# Shaping a minibinder against PipB

Our target is the secreted effector protein PipB from Acaryochloris thomasi, in a sequence that may represent just one domain. The site is a stretch of loops, where a hydrophobic patch lies among asparagines and charged residues.

The target sequence: MNYRALLALTLFPLLLGSVAQAENPDHVKKLLKSGRCSKCDLTGADLAAANLRKANLQGADLTNANLNLADLTGANLSDANLTGASLVFVDFTGATLNGAQLTDAVIEGGDQFGRAGSFDKATLPNGIEARP

The starting design, an 85-residue minibinder: SPPPTATEVLRRASLLRKRARELGHEDQVAFVLKNIDRAAESGSVANERLAELLDALDRKVRETPPGSLTEADVVAVVDAWAASG

The predicted pose of the binder on its target:
């Protein structure tokens, strides 16, 4: 087992476990401070338990982000890339997910899409396009 | 023994909420317990799996000194539970 190359590239994952190398920490700060981060790069962000009520995340890249326990009530996730994101116990009540990419996302618990405002043409975790 | 019912899950969640309040941890667990209630009511998660999460959360609440439970502690419990399923 040769993990020294992995350690040489990144030391911070060992400290936080899932600090998946947020590609743009300034965008994470912008989101958490203002709730407005359309088309932002939030790849690998640790947003667990974040209060993202009514956040504007239209077209944002949330690939591999941890959103477990996040409150996305009323959020705009239209066209967002949630590929591989962890969405356990996320509150999607009233959220817009039209055109969002959820391929390989982990969605367990919570209200799933049953209370979402809309998810027309979203790509579901199994890769199939949702139809209303 | 038979798997727990949704009613048993809801009862256990209510008891954990009371314990967390007594130990000063209620604010930190409120959101997870709300989601457990919703999952039990909707059937979106198997009751046995919800019982496992309740057990793990209860252990964390009881092991953590009163008033010192953090949001990160709760996130870690949920993350470990999600990875185990």
């Amino acid at each position: 087992m040769n993990y020294r190359a992995l350690l040489a590239l990144t030391l911070f994952p060992l400290l936080l476990g899932s600090v998946a190398q947020a590609e743009n920490p300034d965008h994470v700060k912008k989101l958490l401070k203002s709730g407005r981060c359309s088309k932002c790069d939030l790849t690998g962000a640790d947003l667990a338990a974040a209060n993202l009520r009514k956040a504007n995340l239209q077209g944002a890249d949330l690939t591999n982000a941890n959103l477990n326990l996040a409150d996305l009530t009323g959020a705009n996730l239209s066209d967002a890339n949630l590929t591989g994101a962890s969405l356990v116990f996320v509150d999607f009540t009233g959220a817009t997910l039209n055109g969002a990419q959820l391929t390989d996302a982990v969605i367990e618990g919570g209200d799933q899409f049953g209370r979402a405002g809309s998810f027309d043409k979203a790509t579901l975790p199994n890769g199939i396009e949702a139809r209303p | 023994s038979p798997p727990p019912t949704a009613t048993e899950v809801l009862r256990r969640a209510s008891l954990l909420r009371k314990r967390a309040r007594e130990l000063g941890h209620e604010d930190q667990v409120a959101f997870v317990l709300k989601n457990i209630d919703r999952a039990a009511e909707s059937g979106s998660v198997a009751n046995e799996r919800l019982a496992e999460l309740l057990d793990a959360l209860d252990r964390k609440v009881r092991e953590t000194p009163p008033g010192s439970l953090t949001e990160a502690d709760v996130v870690a419990v949920v993350d470990a539970w999600a990875a185990s399923g």

At the outset, the binder's second, third and fourth helices cover target L69 and F89. Around them, binder K34 and R38 form salt bridges with target D91, and binder R49 pairs with target E108.

We compare each variant with the baseline, the best design up to that point. Both the structures and the direction of each change in binding are computational predictions, with no measurement to confirm them.

## I36->L

We begin in helix 2 with I36->L, which is expected to leave affinity about the same. Either isomer rests against target F89, so they appear to do the same hydrophobic job. Binder F31 picks up a contact with target D71, to no evident benefit. We keep I36.

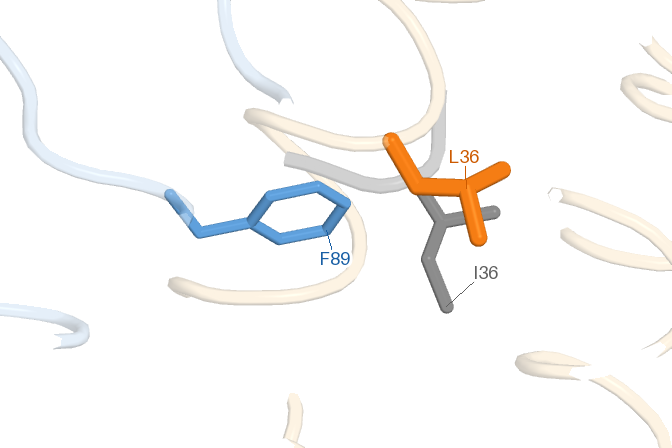
Binder I36->L beside target F89, with the old side chain gray, the new one orange and target residues blue. Throughout, dashed lines are the polar contacts of just the one model drawn; a bond that most other predictions lack is treated as absent in the text.

## N35->H

One position back, N35->H is expected to enhance affinity. Asparagine simply lies against target F89, while histidine keeps that contact and adds a hydrogen bond to the F89 backbone. That bond plausibly outweighs the loss of binder I36's contact with the same residue. H35 enters the baseline.

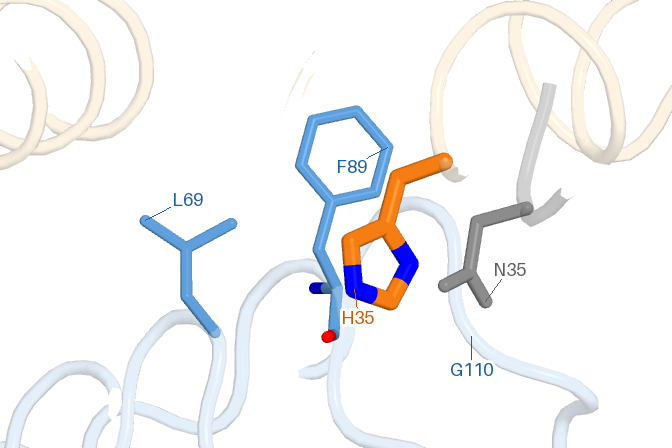
Binder N35->H with target L69, F89 and G110.

## E71->W

In helix 4, we expect E71->W to reduce affinity. The glutamate touches target A49, but with tryptophan the complex cannot be modelled reliably. The bulky ring may be hard to accommodate, though we have no contacts to check that against. E71 stays.

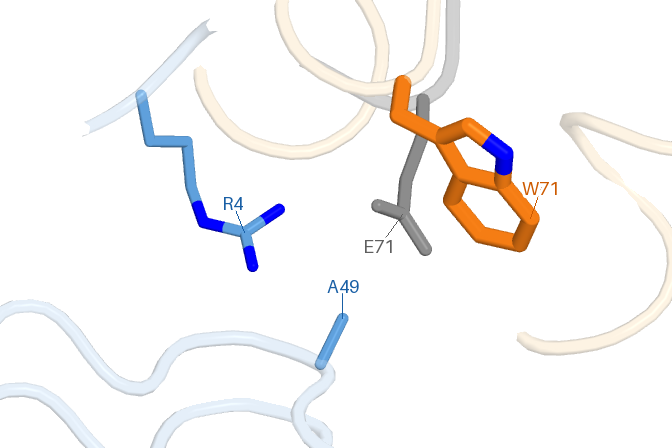
Binder E71->W laid onto the baseline pose, with target R4 and A49.

## V75->I

A turn further along, V75->I brings no appreciable change in predicted affinity. Valine only grazes target A48, A49 and L69, and isoleucine's extra carbon makes fuller contact with the two alanines. That seems to count for little, and the baseline retains valine.

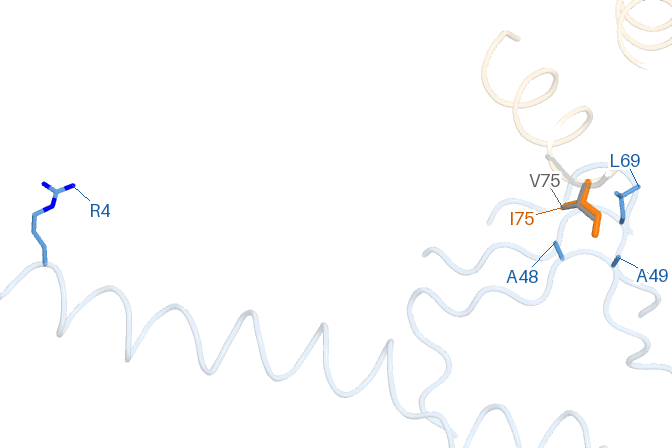
Binder V75->I with target R4, A48, A49 and L69.

## V75->L/A82->K

Now we pair two helix 4 substitutions, V75->L/A82->K, and the expected affinity falls sharply. In the baseline, binder V75 brushes target A48, A49 and L69, and binder A82 sits against target V88. The variant has no dependable placement. A long, charged lysine may suit that hydrophobic contact poorly, but we cannot separate its effect from the leucine's. Neither is kept.

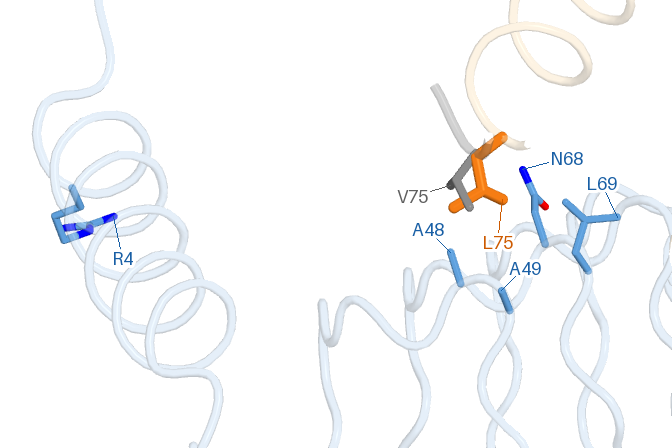
Binder V75->L with target R4, A48, A49, N68 and L69.

## V32->W

Back in helix 2, V32->W is expected to reduce affinity greatly. Valine meets target L69, one aliphatic side chain against another, whereas tryptophan leaves the binding geometry uncertain. A reasonable inference is that this spot lacks room for a double ring. We stay with V32.

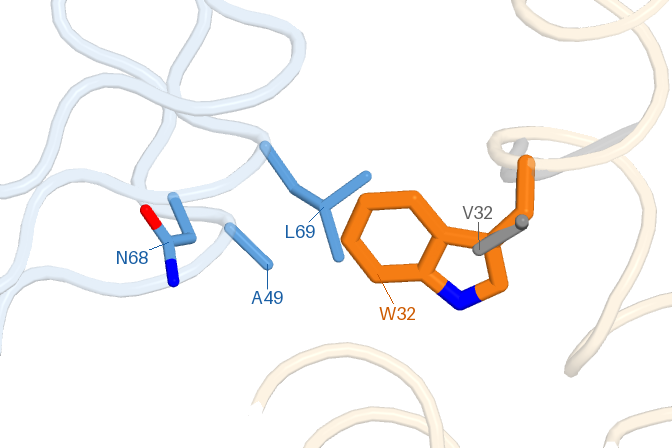
Binder V32->W laid onto the baseline pose, with target A49, N68 and L69.

## F31->R

Next door, F31->R is expected to enhance affinity. Phenylalanine leans on target L69, and arginine instead donates a hydrogen bond to that residue's backbone. Loops often leave carbonyl groups exposed, and arginine's long reach and polar tip probably let it use one. We carry R31 forward.

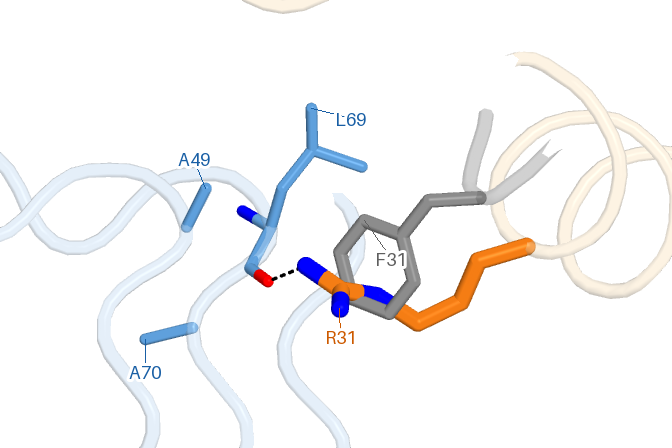
Binder F31->R with target A49, L69 and A70.

## E71->K

Reversing a charge in helix 4 with E71->K leaves expected affinity essentially unchanged. Lysine touches target A49 just as glutamate does. Charge seems to matter little here, since both flexible, polar side chains are tolerated where tryptophan is not. The baseline keeps E71.

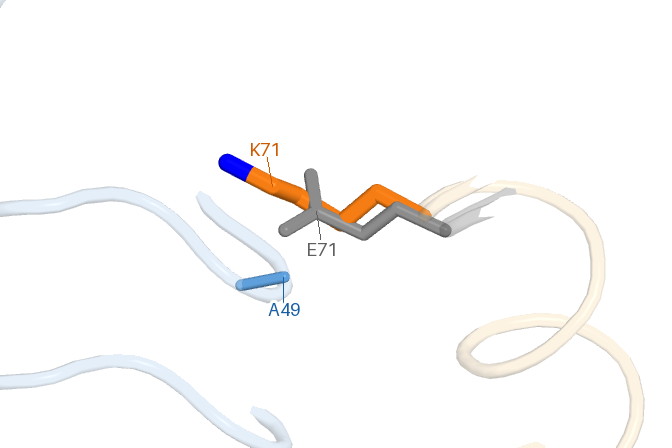
Binder E71->K beside target A49.

## V32->I

With V32->I in helix 2, predicted affinity holds steady. Isoleucine preserves the contact with target L69 and also reaches target F89. Apparently there is room for one more carbon on a similarly branched side chain, but no reward for it, so valine remains.

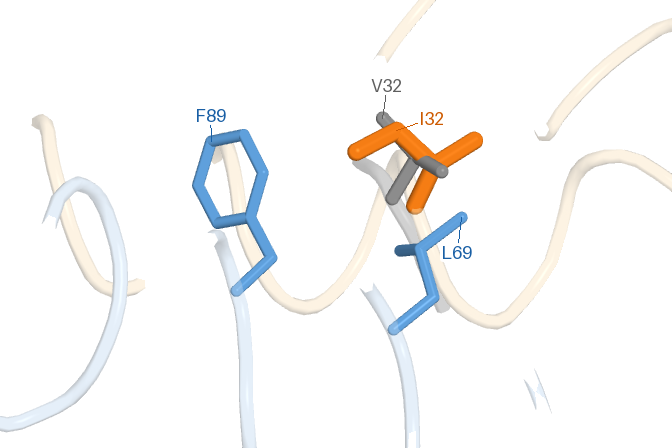
Binder V32->I with target L69 and F89.

## R31->L/A82->R

R31->L/A82->R alters helices 2 and 4 together and is expected to reduce affinity by a wide margin. No trustworthy arrangement of the complex emerges. Leucine's side chain cannot make R31's hydrogen bond to the target L69 backbone, and arginine brings bulk and charge where A82 meets target V88. Either or both could be responsible, and we adopt neither.

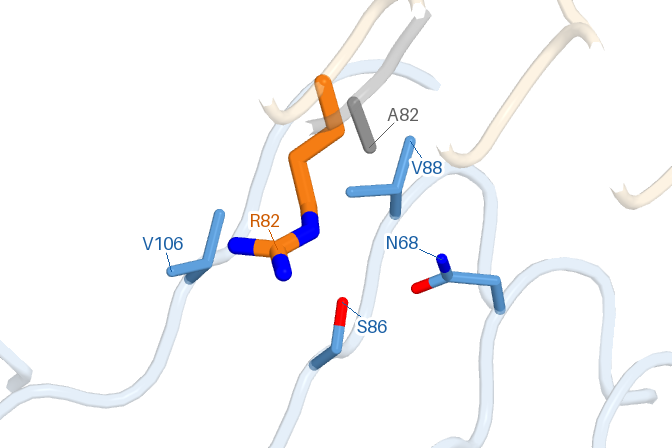
Binder A82->R with target N68, S86, V88 and V106.

## V45->I/R62->E

The variant V45->I/R62->E, with one substitution in a loop and one in helix 3, is expected to enhance affinity. Binder V45 contacts target E108, and isoleucine extends to target F89 as well. Position 62 has no consistent target contact before or after.

Elsewhere, binder R31 gains a hydrogen bond to the target A49 backbone and settles against target L69. Binder V32 reaches target F89, while binder W81 loses target V88. Better coverage of the hydrophobic patch is a plausible explanation, but an indirect effect of the charge reversal is possible too. Both substitutions join the baseline.

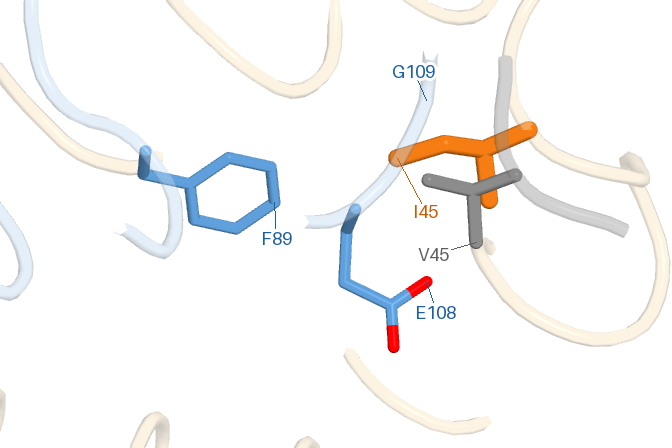
Binder V45->I with target F89, E108 and G109.

## R31->F

What if we restore the original helix 2 residue with R31->F? We expect a large reduction in affinity. The ring contacts target L69, D71 and D91, but arginine's hydrogen bonds to the backbone of target A49 and L69 disappear. This substitution stands alone, and it suggests that extra packing here cannot replace those bonds. R31 stays.

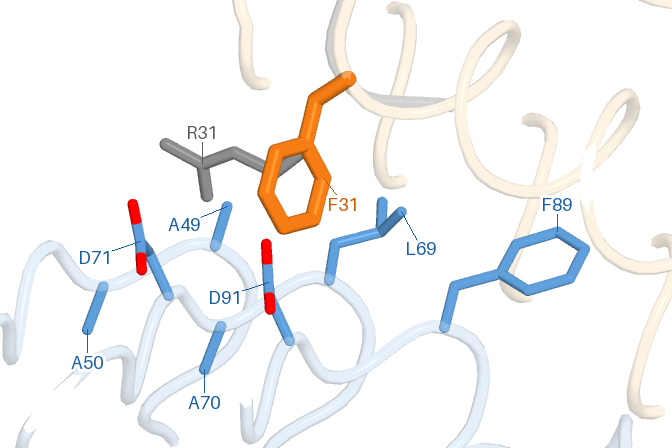
Binder R31->F with target residues including A49, L69, D71 and D91.

## H35->F

On the same helix, H35->F is expected to reduce affinity. Phenylalanine keeps histidine's contacts with target F89 and D91 and adds V90, but it cannot hydrogen bond to the F89 backbone. Binder R31 also loses its bond to target A49. Histidine's value therefore seems to lie in its ring nitrogens, and we retain it.

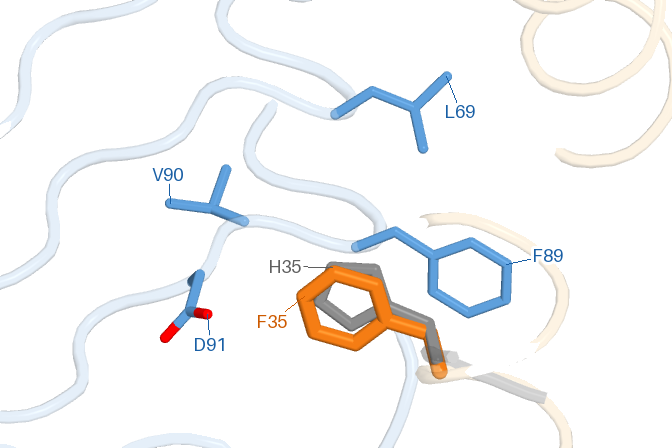
Binder H35->F with target L69, F89, V90 and D91.

## D79->E

Lengthening an acidic side chain in helix 4, D79->E, is expected to enhance affinity. In the current baseline, aspartate hydrogen bonds to target N68, whereas glutamate engages both N66 and N68. Binder V75 also gains contact with target L69. Aspartate reaches both asparagines in the starting design, so the extra methylene may simply make that arrangement easier to hold. E79 is carried forward.

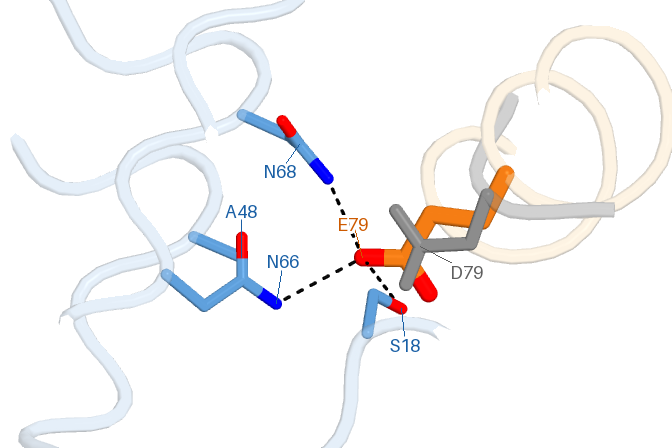
Binder D79->E with target S18, A48, N66 and N68.

## V32->M/V75->T

For V32->M/V75->T, in helices 2 and 4, the prediction is a steep loss of affinity. Methionine contacts target F89 in place of L69, and threonine keeps target L69 but gives up A48. The changes spread along helix 2: binder R31 loses its bond to target A49, and target D91 loses both its salt bridge with binder K34 and its contact with binder H35. The helix may sit differently, though we cannot say which substitution is responsible. Both valines remain.

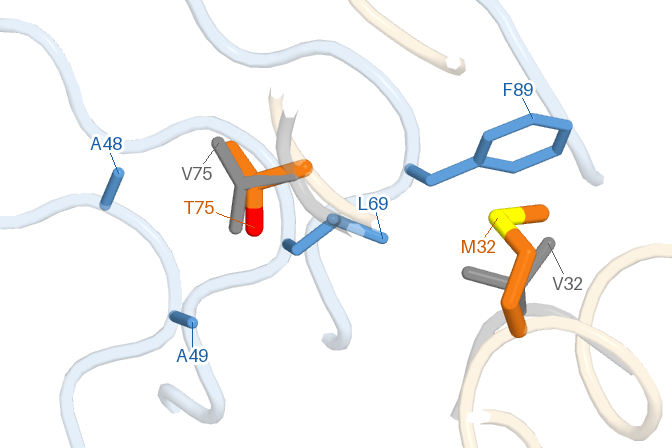
Binder V32->M/V75->T with target A48, A49, L69 and F89.

## V78->F

Placing a ring in helix 4 with V78->F is expected to reduce affinity. Valine touches target L69 and F89. Phenylalanine adds target N68 and V88, and binder H35 gains target V90. However, binder V75, W81 and A82 lose their respective contacts with target L69, E108 and V88, as if the ring props its neighbours away from the surface. We keep V78.

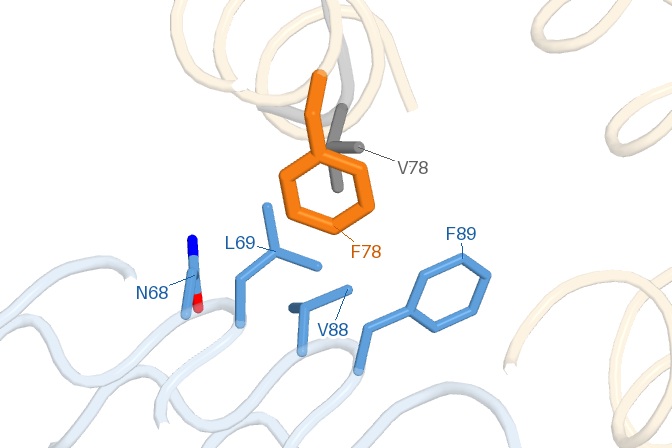
Binder V78->F with target N68, L69, V88 and F89.

## E41->D

Shortening a helix 2 side chain with E41->D is expected to have little effect on affinity. Neither residue makes lasting contact with the target, and the charge is conserved, which fits that result. The baseline is unchanged.

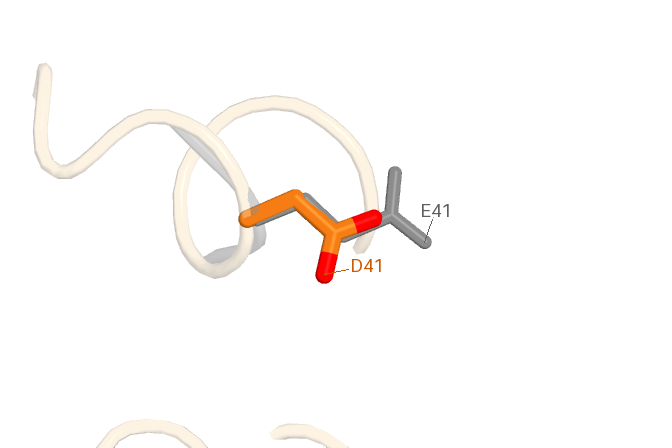
Binder E41->D, with no target residue close enough to be drawn.

## F31->R/N35->H/V45->I/R62->E/D79->E

Our best design carries these five substitutions, and it is expected to bind far better than the starting design, with a confidently modelled interface.

Its sequence: SPPPTATEVLRRASLLRKRARELGHEDQVARVLKHIDRAAESGSIANERLAELLDALDRKVEETPPGSLTEADVVAVVEAWAASG

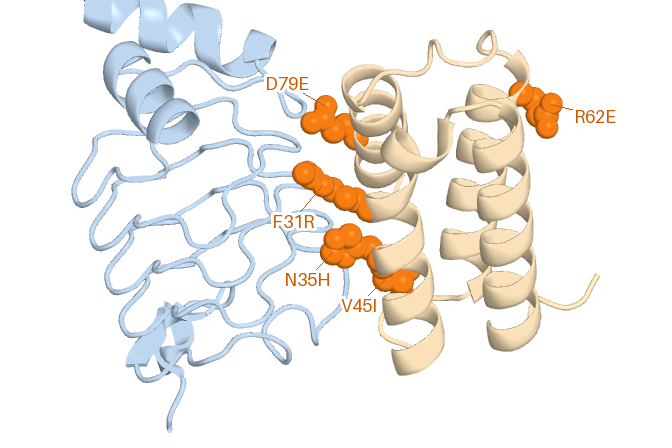
The whole final complex, with the target pale blue, the binder pale orange and side chains that differ from the start as orange spheres.

So what does this target want from a binder? The predictions favor side chains that cover target L69 and F89 while hydrogen bonding to the loop backbone. Binder R31 and H35 do both, and phenylalanine at either position lowers predicted affinity. At binder position 79, they favor glutamate, which engages target N66 and N68.

The modelled hydrophobic contacts come from compact binder residues V32, V75, V78 and A82, along with L53, W81 and I45, the last favored only as tested with E62. Binder K34, R38 and R49 supply positive charge opposite target D91 and E108, although no variant substitutes them.

The predictions argue against large aromatic rings at binder positions 32, 71 and 78. They also caution against long, positive side chains at 82, methionine at 32, and leucine or threonine at 75, though that evidence comes only from paired substitutions. Overall, they favor modestly sized hydrophobic side chains over the patch, alongside polar groups that reach the target's backbone and asparagines.